Interviewer: The target is a CdiI immunity protein domain-containing protein from Streptomyces: MNSQNAWEWNERFLALSQLLGAYFCQDFPDWYGSWEEAIDDYLGDMDGEEAGRAAEEITQILAIVTSDQELKQATHILGLELLPPRGMTLRRWLEGMRHRISSAM

The starting design is a 67-residue minibinder: MSKKKILKSMSKKDQRIYRLQKFLRRLLRLLEEAAKASGGDSYPEYQKARQAIVKILNKFMKKYLKQ

Computed backbone of the complex, before any changes:
Amino acid sequence: MNSQNAWEWNERFLALSQLLGAYFCQDFPDWYGSWEEAIDDYLGDMDGEEAGRAAEEITQILAIVTSDQELKQATHILGLELLPPRGMTLRRWLEGMRHRISSAM
Amino acid sequence: MSKKKILKSMSKKDQRIYRLQKFLRRLLRLLEEAAKASGGDSYPEYQKARQAIVKILNKFMKKYLKQ
């Protein structure tokens, strides 16, 4: 994986990278006690169009990236620096984020 | 004063700006690394993208430093 690829992933999935890279980075424990709190704070910060694009981009990345290992790599490139909650796969976790975003709209 | 305490004392607007500036700094670093890997001058639209990111970053850093 090279530097052009990392930039291109972030450009392609820009709304999702804002969600993951700003709210689910190493600073996460400084702000939130749960991923649900982080999503709710994100929804208070973003307008509906921006949140909708992030939800759509979750759908797109899950369709494009079929391997769990590659999904871990791709989301790390997009700024995700947390592990999923215990007992939850990364794929299931992203689906949960999308659902929470879509349900609030 | 700890980082957590400082962050929690900020207004909601300033907390949003803090998170946005960290995200944009990460994007700028990724863009610079991509340009370096491609020979810089040959990476399409690099200068335009870099200038836009730097402008956004400087605007938000100026606000934080003015506090």
């Amino acid at each position: 994986m090279n530097s052009q690829n990392a930039w291109e992933w972030n450009e392609r999935f820009l709304a999702l990278s804002q969600l993951l890279g700003a709210y689910f980075c190493q600073d996460f424990p400084d702000w939130y006690g749960s991923w649900e709190e982080a999503i709710d704070d994100y929804l208070g910060d973003m307008d509906g169009e921006e949140a909708g694009r992030a939800a759509e981009e979750i759908t797109q990345i899950l369709a494009i990236v079929t391997s769990d290992q590659e999904l871990k790599q791709a989301t790390h490139i997009l700024g995700l620096e947390l592990l999923p909650p215990r007992g939850m796969t990364l794929r299931r976790w992203l689906e949960g984020m999308r659902h929470r975003i879509s349900s609030a709209m | 004063m700890s980082k957590k305490k400082i962050l929690k004392s900020m207004s909601k607007k300033d907390q949003r700006i803090y998170r946005l500036q960290k995200f944009l700094r990460r994007l700028l670093r990724l863009l610079e690394e991509a340009a370096k890997a491609s020979g810089g001058d040959s990476y399409p639209e690099y200068q335009k993208a870099r200038q836009a990111i730097v402008k956004i970053l400087n605007k938000f850093m100026k606000k934080y430093l003015k506090q």

How does it sit?

Designer: Every structure and binding effect here is computed, not measured. The binder has three helices, and the second supplies most contacts. Binder K3, K12, R19 and K22 form salt bridges along an acidic stretch comprising target D27, D30, D41 and D45. Binder L7, Q15, Y18 and R19 gather around target W31, while binder L27, L31, A34 and Y43 meet target W7.

Interviewer: If we introduced K48V, should we expect the binder to improve?

Designer: No, expect no meaningful change. Position 48, on the binder's third helix, makes no lasting target contact as lysine or valine. The parent sequence, meaning the best design so far, stays.

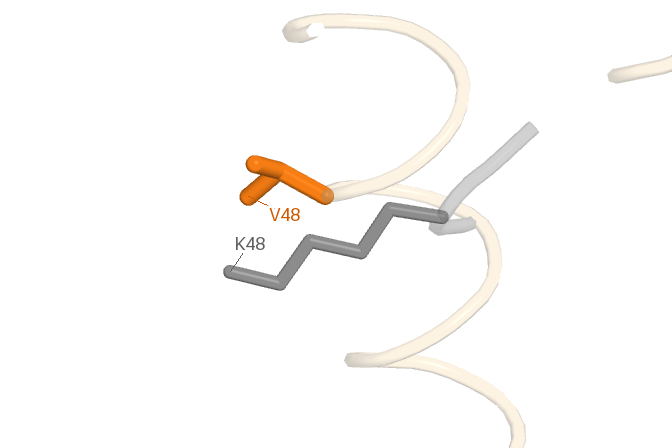
Binder K48V, with no target residue close enough to draw; close-ups show the old side chain in gray, the new in orange and target residues in blue. Only one of the repeated predictions is pictured each time, with dashes for its possible hydrogen bonds; only those that persist from model to model count as bonds in the text.

Interviewer: Might the Y18D+A34E variant be expected to bind more poorly?

Designer: Yes, far poorer binding is expected. In the parent's second helix, Y18 rests against target W31, and A34 against target Q4 and W7. The variant has no reliable placement. Carboxylates plausibly suit neither tryptophan surface, but the mutations' effects cannot be separated.

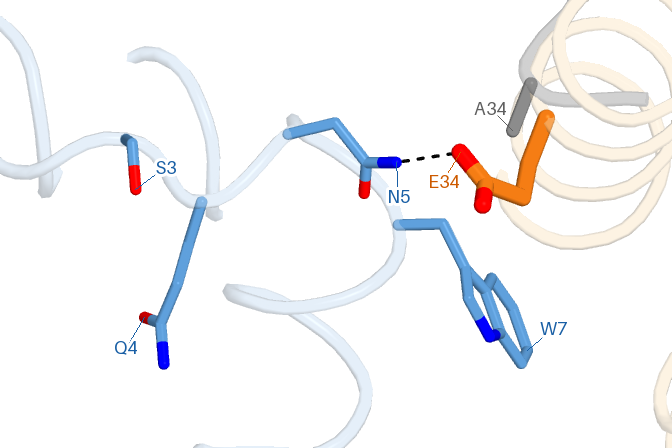
Binder A34E with target S3, Q4, N5 and W7.

Interviewer: Does L7F+L27H confer improved recognition of the target?

Designer: No, predicted recognition worsens. On the first helix, F7 keeps the leucine's contact with target W31, though binder Q15 loses its own. On the second, H27 retains target N10 and gains a hydrogen bond to target S17, but gives up target W7. That bond may not repay the lost nonpolar contact, although either mutation could be responsible.

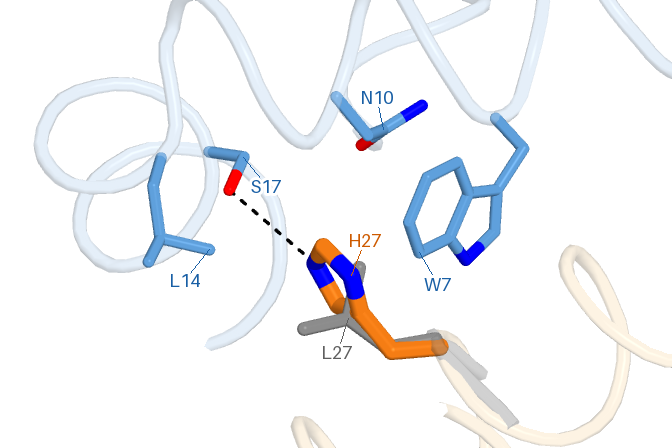
Binder L27H with target W7, N10, L14 and S17.

Interviewer: How would R26D change the binder's engagement with the target?

Designer: It is predicted to weaken engagement greatly. From the second helix, R26 donates hydrogen bonds to target N10 and the backbone of target I77 and L78. Aspartate has neither the reach nor the donors, which may explain why no dependable complex emerges.

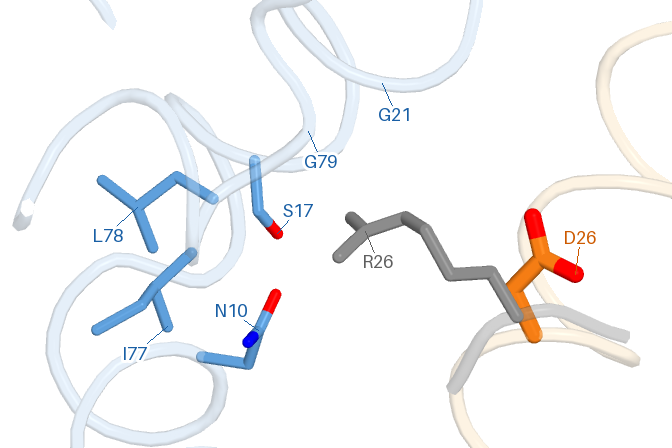
Binder R26D with target N10, S17, G21, I77, L78 and G79.

Interviewer: Is L27E favourable or unfavourable for binding?

Designer: Strongly unfavourable, by prediction. The leucine lies against target W7 and N10; with glutamate, the binder's position becomes uncertain. Burying a charge beside the tryptophan ring is probably costly.

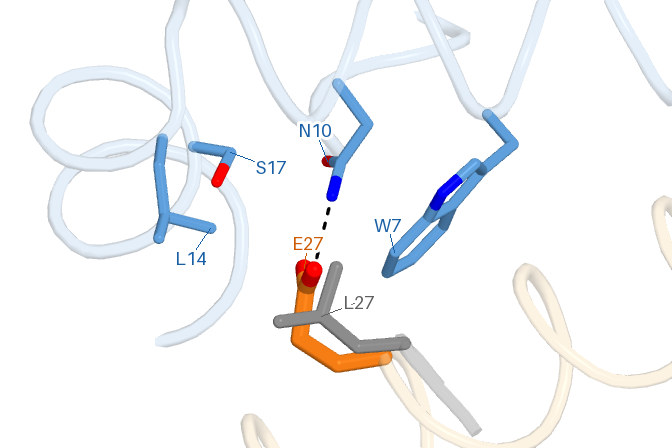
Binder L27E with target W7, N10, L14 and S17.

Interviewer: If we introduced K22V+L31E, should we expect improvement?

Designer: No, expect a decline. Both sit on the second helix. V22 loses the lysine's salt bridge to target D27 and only grazes that area, while E31 loses the leucine's contact with target W7. The binder shifts: its Y18, A49 and I56 find new contacts, but its L27 leaves target W7 and N10, and its A34 leaves target Q4. Either mutation could drive this.

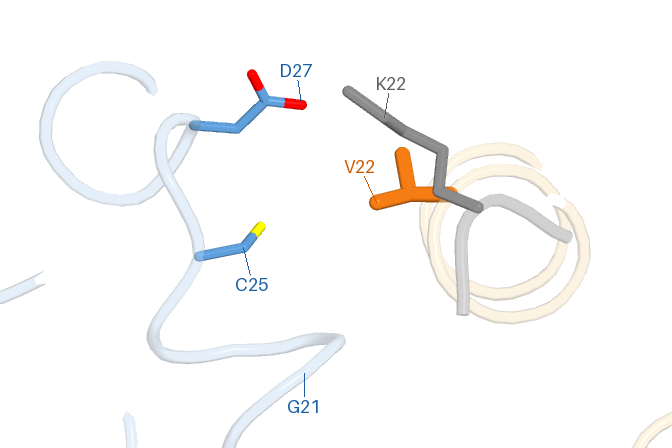
Binder K22V with target G21, C25 and D27.

Interviewer: Might K8L+L27W be expected to bind more poorly?

Designer: Yes, poorer binding is expected. K8, on the first helix, only brushes target D30 and W31, while L27 nestles against target W7 and N10. The variant's arrangement is unresolved. Tryptophan may be too bulky at 27, but removing the lysine could also matter.

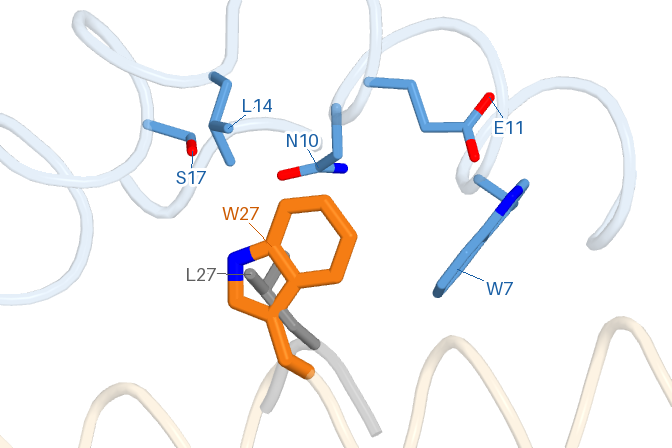
Binder L27W with target W7, N10, E11, L14 and S17.

Interviewer: Does R26L improve recognition?

Designer: No, predicted recognition worsens sharply, with no trustworthy binding geometry. Leucine cannot replace the arginine's hydrogen bonds to target N10, I77 and L78. Since aspartate also fares badly, I infer that the position needs a long hydrogen-bond donor.

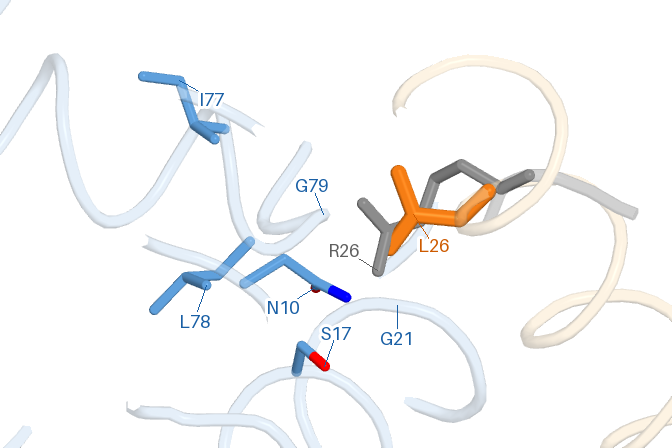
Binder R26L with target N10, S17, G21, I77, L78 and G79.

Interviewer: How would Y18H change engagement?

Designer: It should weaken engagement. Histidine still touches target W31, but the salt bridge between binder K3 and target D27 disappears. The smaller, more polar ring may support this end of the interface less well.

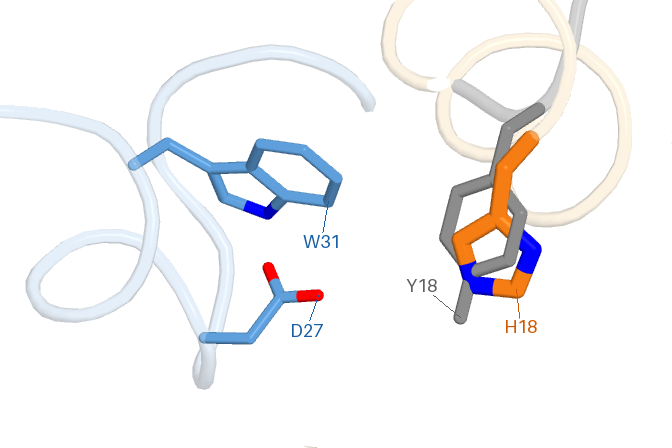
Binder Y18H with target D27 and W31.

Interviewer: Would you call A34F favourable or unfavourable?

Designer: Neither; it looks neutral in the prediction. Phenylalanine meets target Q4 and W7, as alanine does, and binder F23 picks up target A22. There seems to be room for the ring, but the parent keeps alanine.

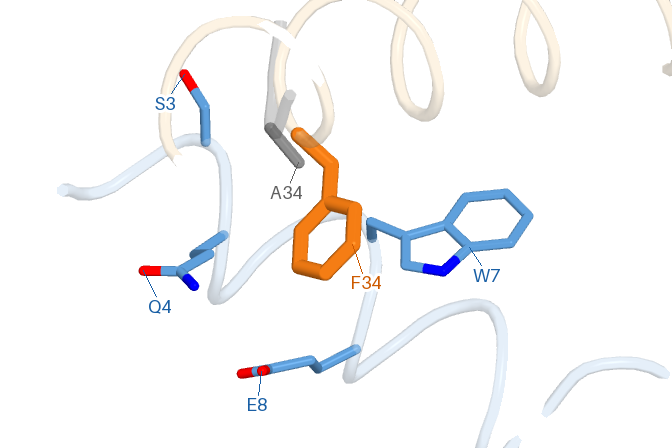
Binder A34F with target S3, Q4, W7 and E8.

Interviewer: With L27S+A37N, should we expect the binder to improve?

Designer: No, expect a decline. A37, late in the second helix, scarcely reaches target S3, whereas L27 covers part of target W7 and N10. The variant cannot be placed with confidence. Serine's lack of nonpolar surface would fit the other results at 27, though A37N may contribute.

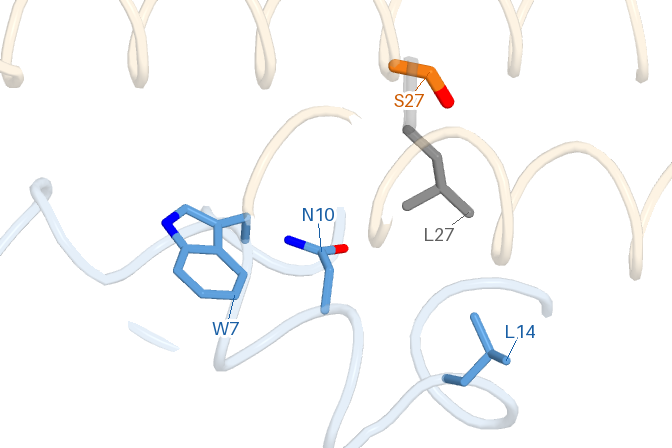
Binder L27S with target W7, N10 and L14.

Interviewer: Might F23W be expected to bind more poorly?

Designer: No; it should bind better. Midway along the second helix, phenylalanine lies against target S17 and Q18. Tryptophan keeps both, extends to target L14, G21 and A22, and hydrogen-bonds with the side chain and backbone of target S17. A broader ring with an NH donor appears to suit this partly polar patch. F23W joins the parent sequence.

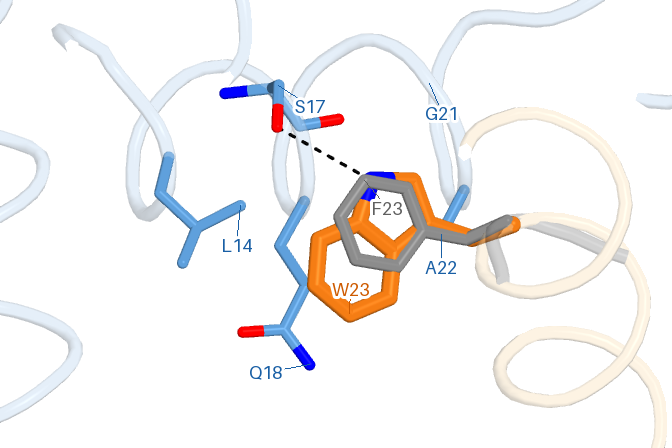
Binder F23W with target L14, S17, Q18, G21 and A22.

Interviewer: Does L24I+Q51R confer improved recognition?

Designer: Yes, predicted recognition improves. Neither position 24, on the second helix, nor 51, on the third, holds a target contact before or after. Yet the third helix engages further: binder I53 meets target W7, and binder F60 and K63 reach target E50, the lysine through a salt bridge. Binder R19, K22 and W23 lose close contact with target W31, D27 and G21, respectively. The helices may settle differently, but neither mutation can take sole credit. Both carry forward.

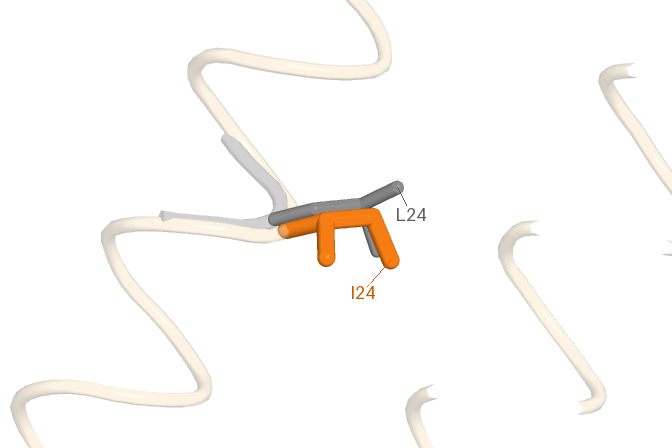
Binder L24I, with no target residue near enough to draw.

Interviewer: How would E45A change engagement?

Designer: It is predicted to weaken engagement. This third-helix position has no persistent target contact with either side chain, so the contacts do not explain the decline. The glutamate stays.

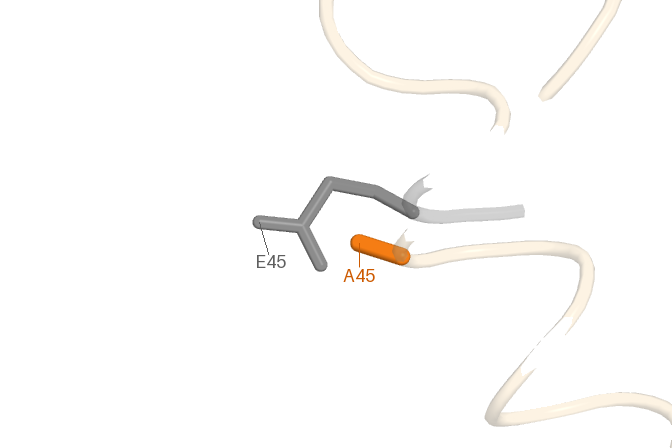
Binder E45A, with no target residue near enough to draw.

Interviewer: Is L31S favourable or unfavourable?

Designer: It is predicted to be very unfavourable. Serine still touches target W7, but offers much less nonpolar surface. Binder R19 and W23 regain target W31 and G21, while binder F60 and K63 both lose target E50. Together with the earlier variant containing L31E, this suggests that leucine helps seat the binder.

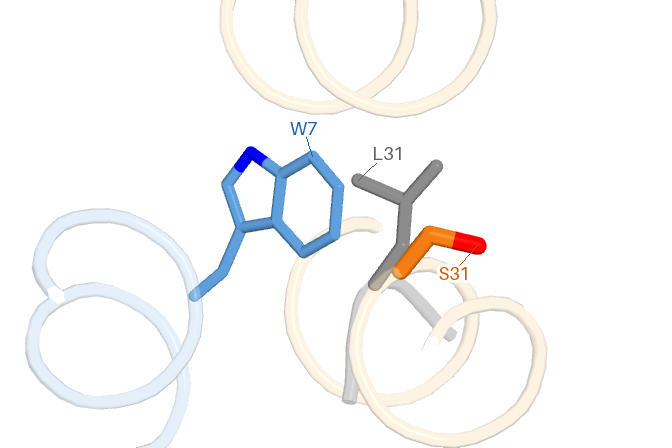
Binder L31S with target W7.

Interviewer: If we introduced Y46A, should we expect improvement?

Designer: No, expect a steep decline. Neither residue at this third-helix position contacts the target consistently, and the only gain is binder I56 meeting target L14. That does not account for the result. The tyrosine might support the binder's own fold.

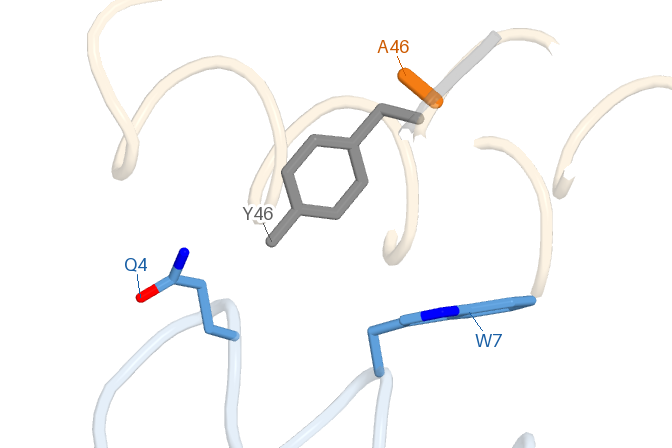
Binder Y46A with target Q4 and W7.

Interviewer: On the current parent, might A34F be expected to bind more poorly?

Designer: No; it should bind better. Here alanine touches only target W7, while phenylalanine spans target W7 and E8. Binder Y64 also gains a hydrogen bond to the backbone of target D45. The mutation is neutral in the starting design, so the intervening changes may position the ring more usefully. A34F joins the parent sequence.

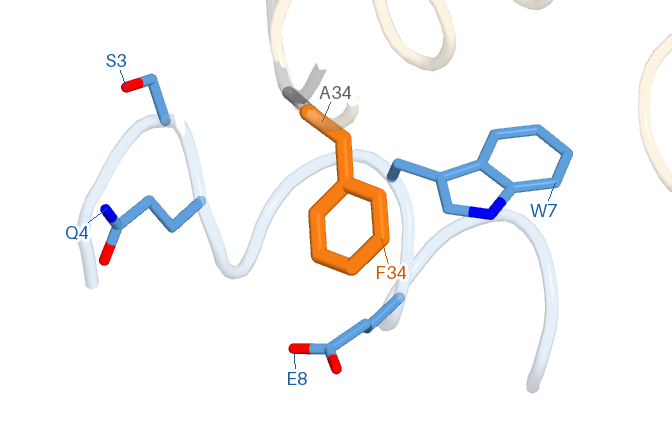
Binder A34F with target S3, Q4, W7 and E8.

Interviewer: Does K48V improve recognition in this background?

Designer: No; predicted recognition is essentially unaffected. Again, neither side chain has a stable partner on the target, and the parent keeps lysine.

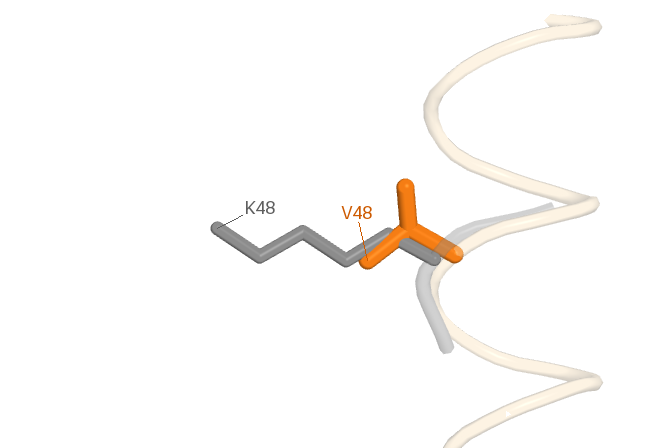
Binder K48V, with no target residue near enough to draw.

Interviewer: How would L7Y change engagement?

Designer: It should weaken engagement greatly. Leucine touches target D30 and W31, but tyrosine keeps only W31. Binder K3 loses its salt bridge to target D27, binder Q15 leaves target W31, and binder R19 loses its hydrogen bond to target Y32. New contacts from binder R19, W23 and K63 apparently do not compensate. The variant containing L7F also loses the Q15 contact, so a ring here may crowd its neighbours.

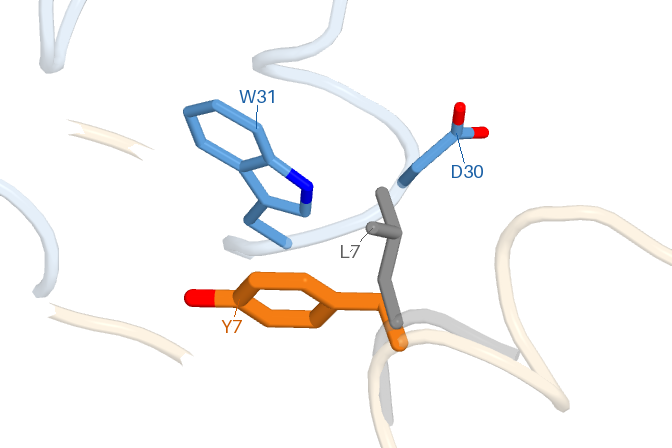
Binder L7Y with target D30 and W31.

Interviewer: Which design comes out best overall?

Designer: The one carrying F23W+L24I+A34F+Q51R, which has a confidently modelled interface and is predicted to bind far better than the start. Its sequence is: MSKKKILKSMSKKDQRIYRLQKWIRRLLRLLEEFAKASGGDSYPEYQKARRAIVKILNKFMKKYLKQ

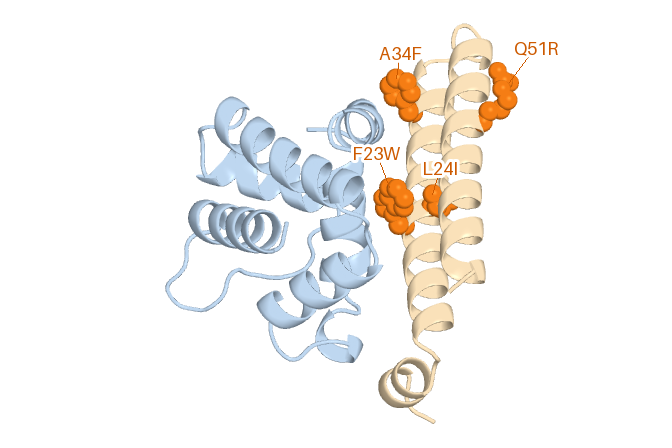
The final complex, with the target pale blue, the binder pale orange and side chains that differ from the start as orange spheres.

Interviewer: What does this target want from a binder?

Designer: The predictions favour nonpolar cover for target W7, supplied by binder L27, L30, L31, I53 and, in the final background, F34. In the middle, they favour tryptophan at binder 23 against target L14, S17 and Q18, and arginine at 26 to reach target N10 and the backbone of target I77. Around target W31, they prefer leucine at binder 7 and tyrosine at 18.

Basic side chains complement the acidic surface in the final model: binder K3 and K22 pair with target D27, binder K12, R16 and R19 with target D41 and D45, and binder K59 and K63 with target E50. None of these is mutated alone, so their individual worth is uncertain.

The predictions argue against charged or small polar residues at binder 27 and 31, aspartate or leucine at 26, and tyrosine at 7. They also favour keeping binder E45 and Y46 and the I24 and R51 pair, which appear to matter without steadily touching the target.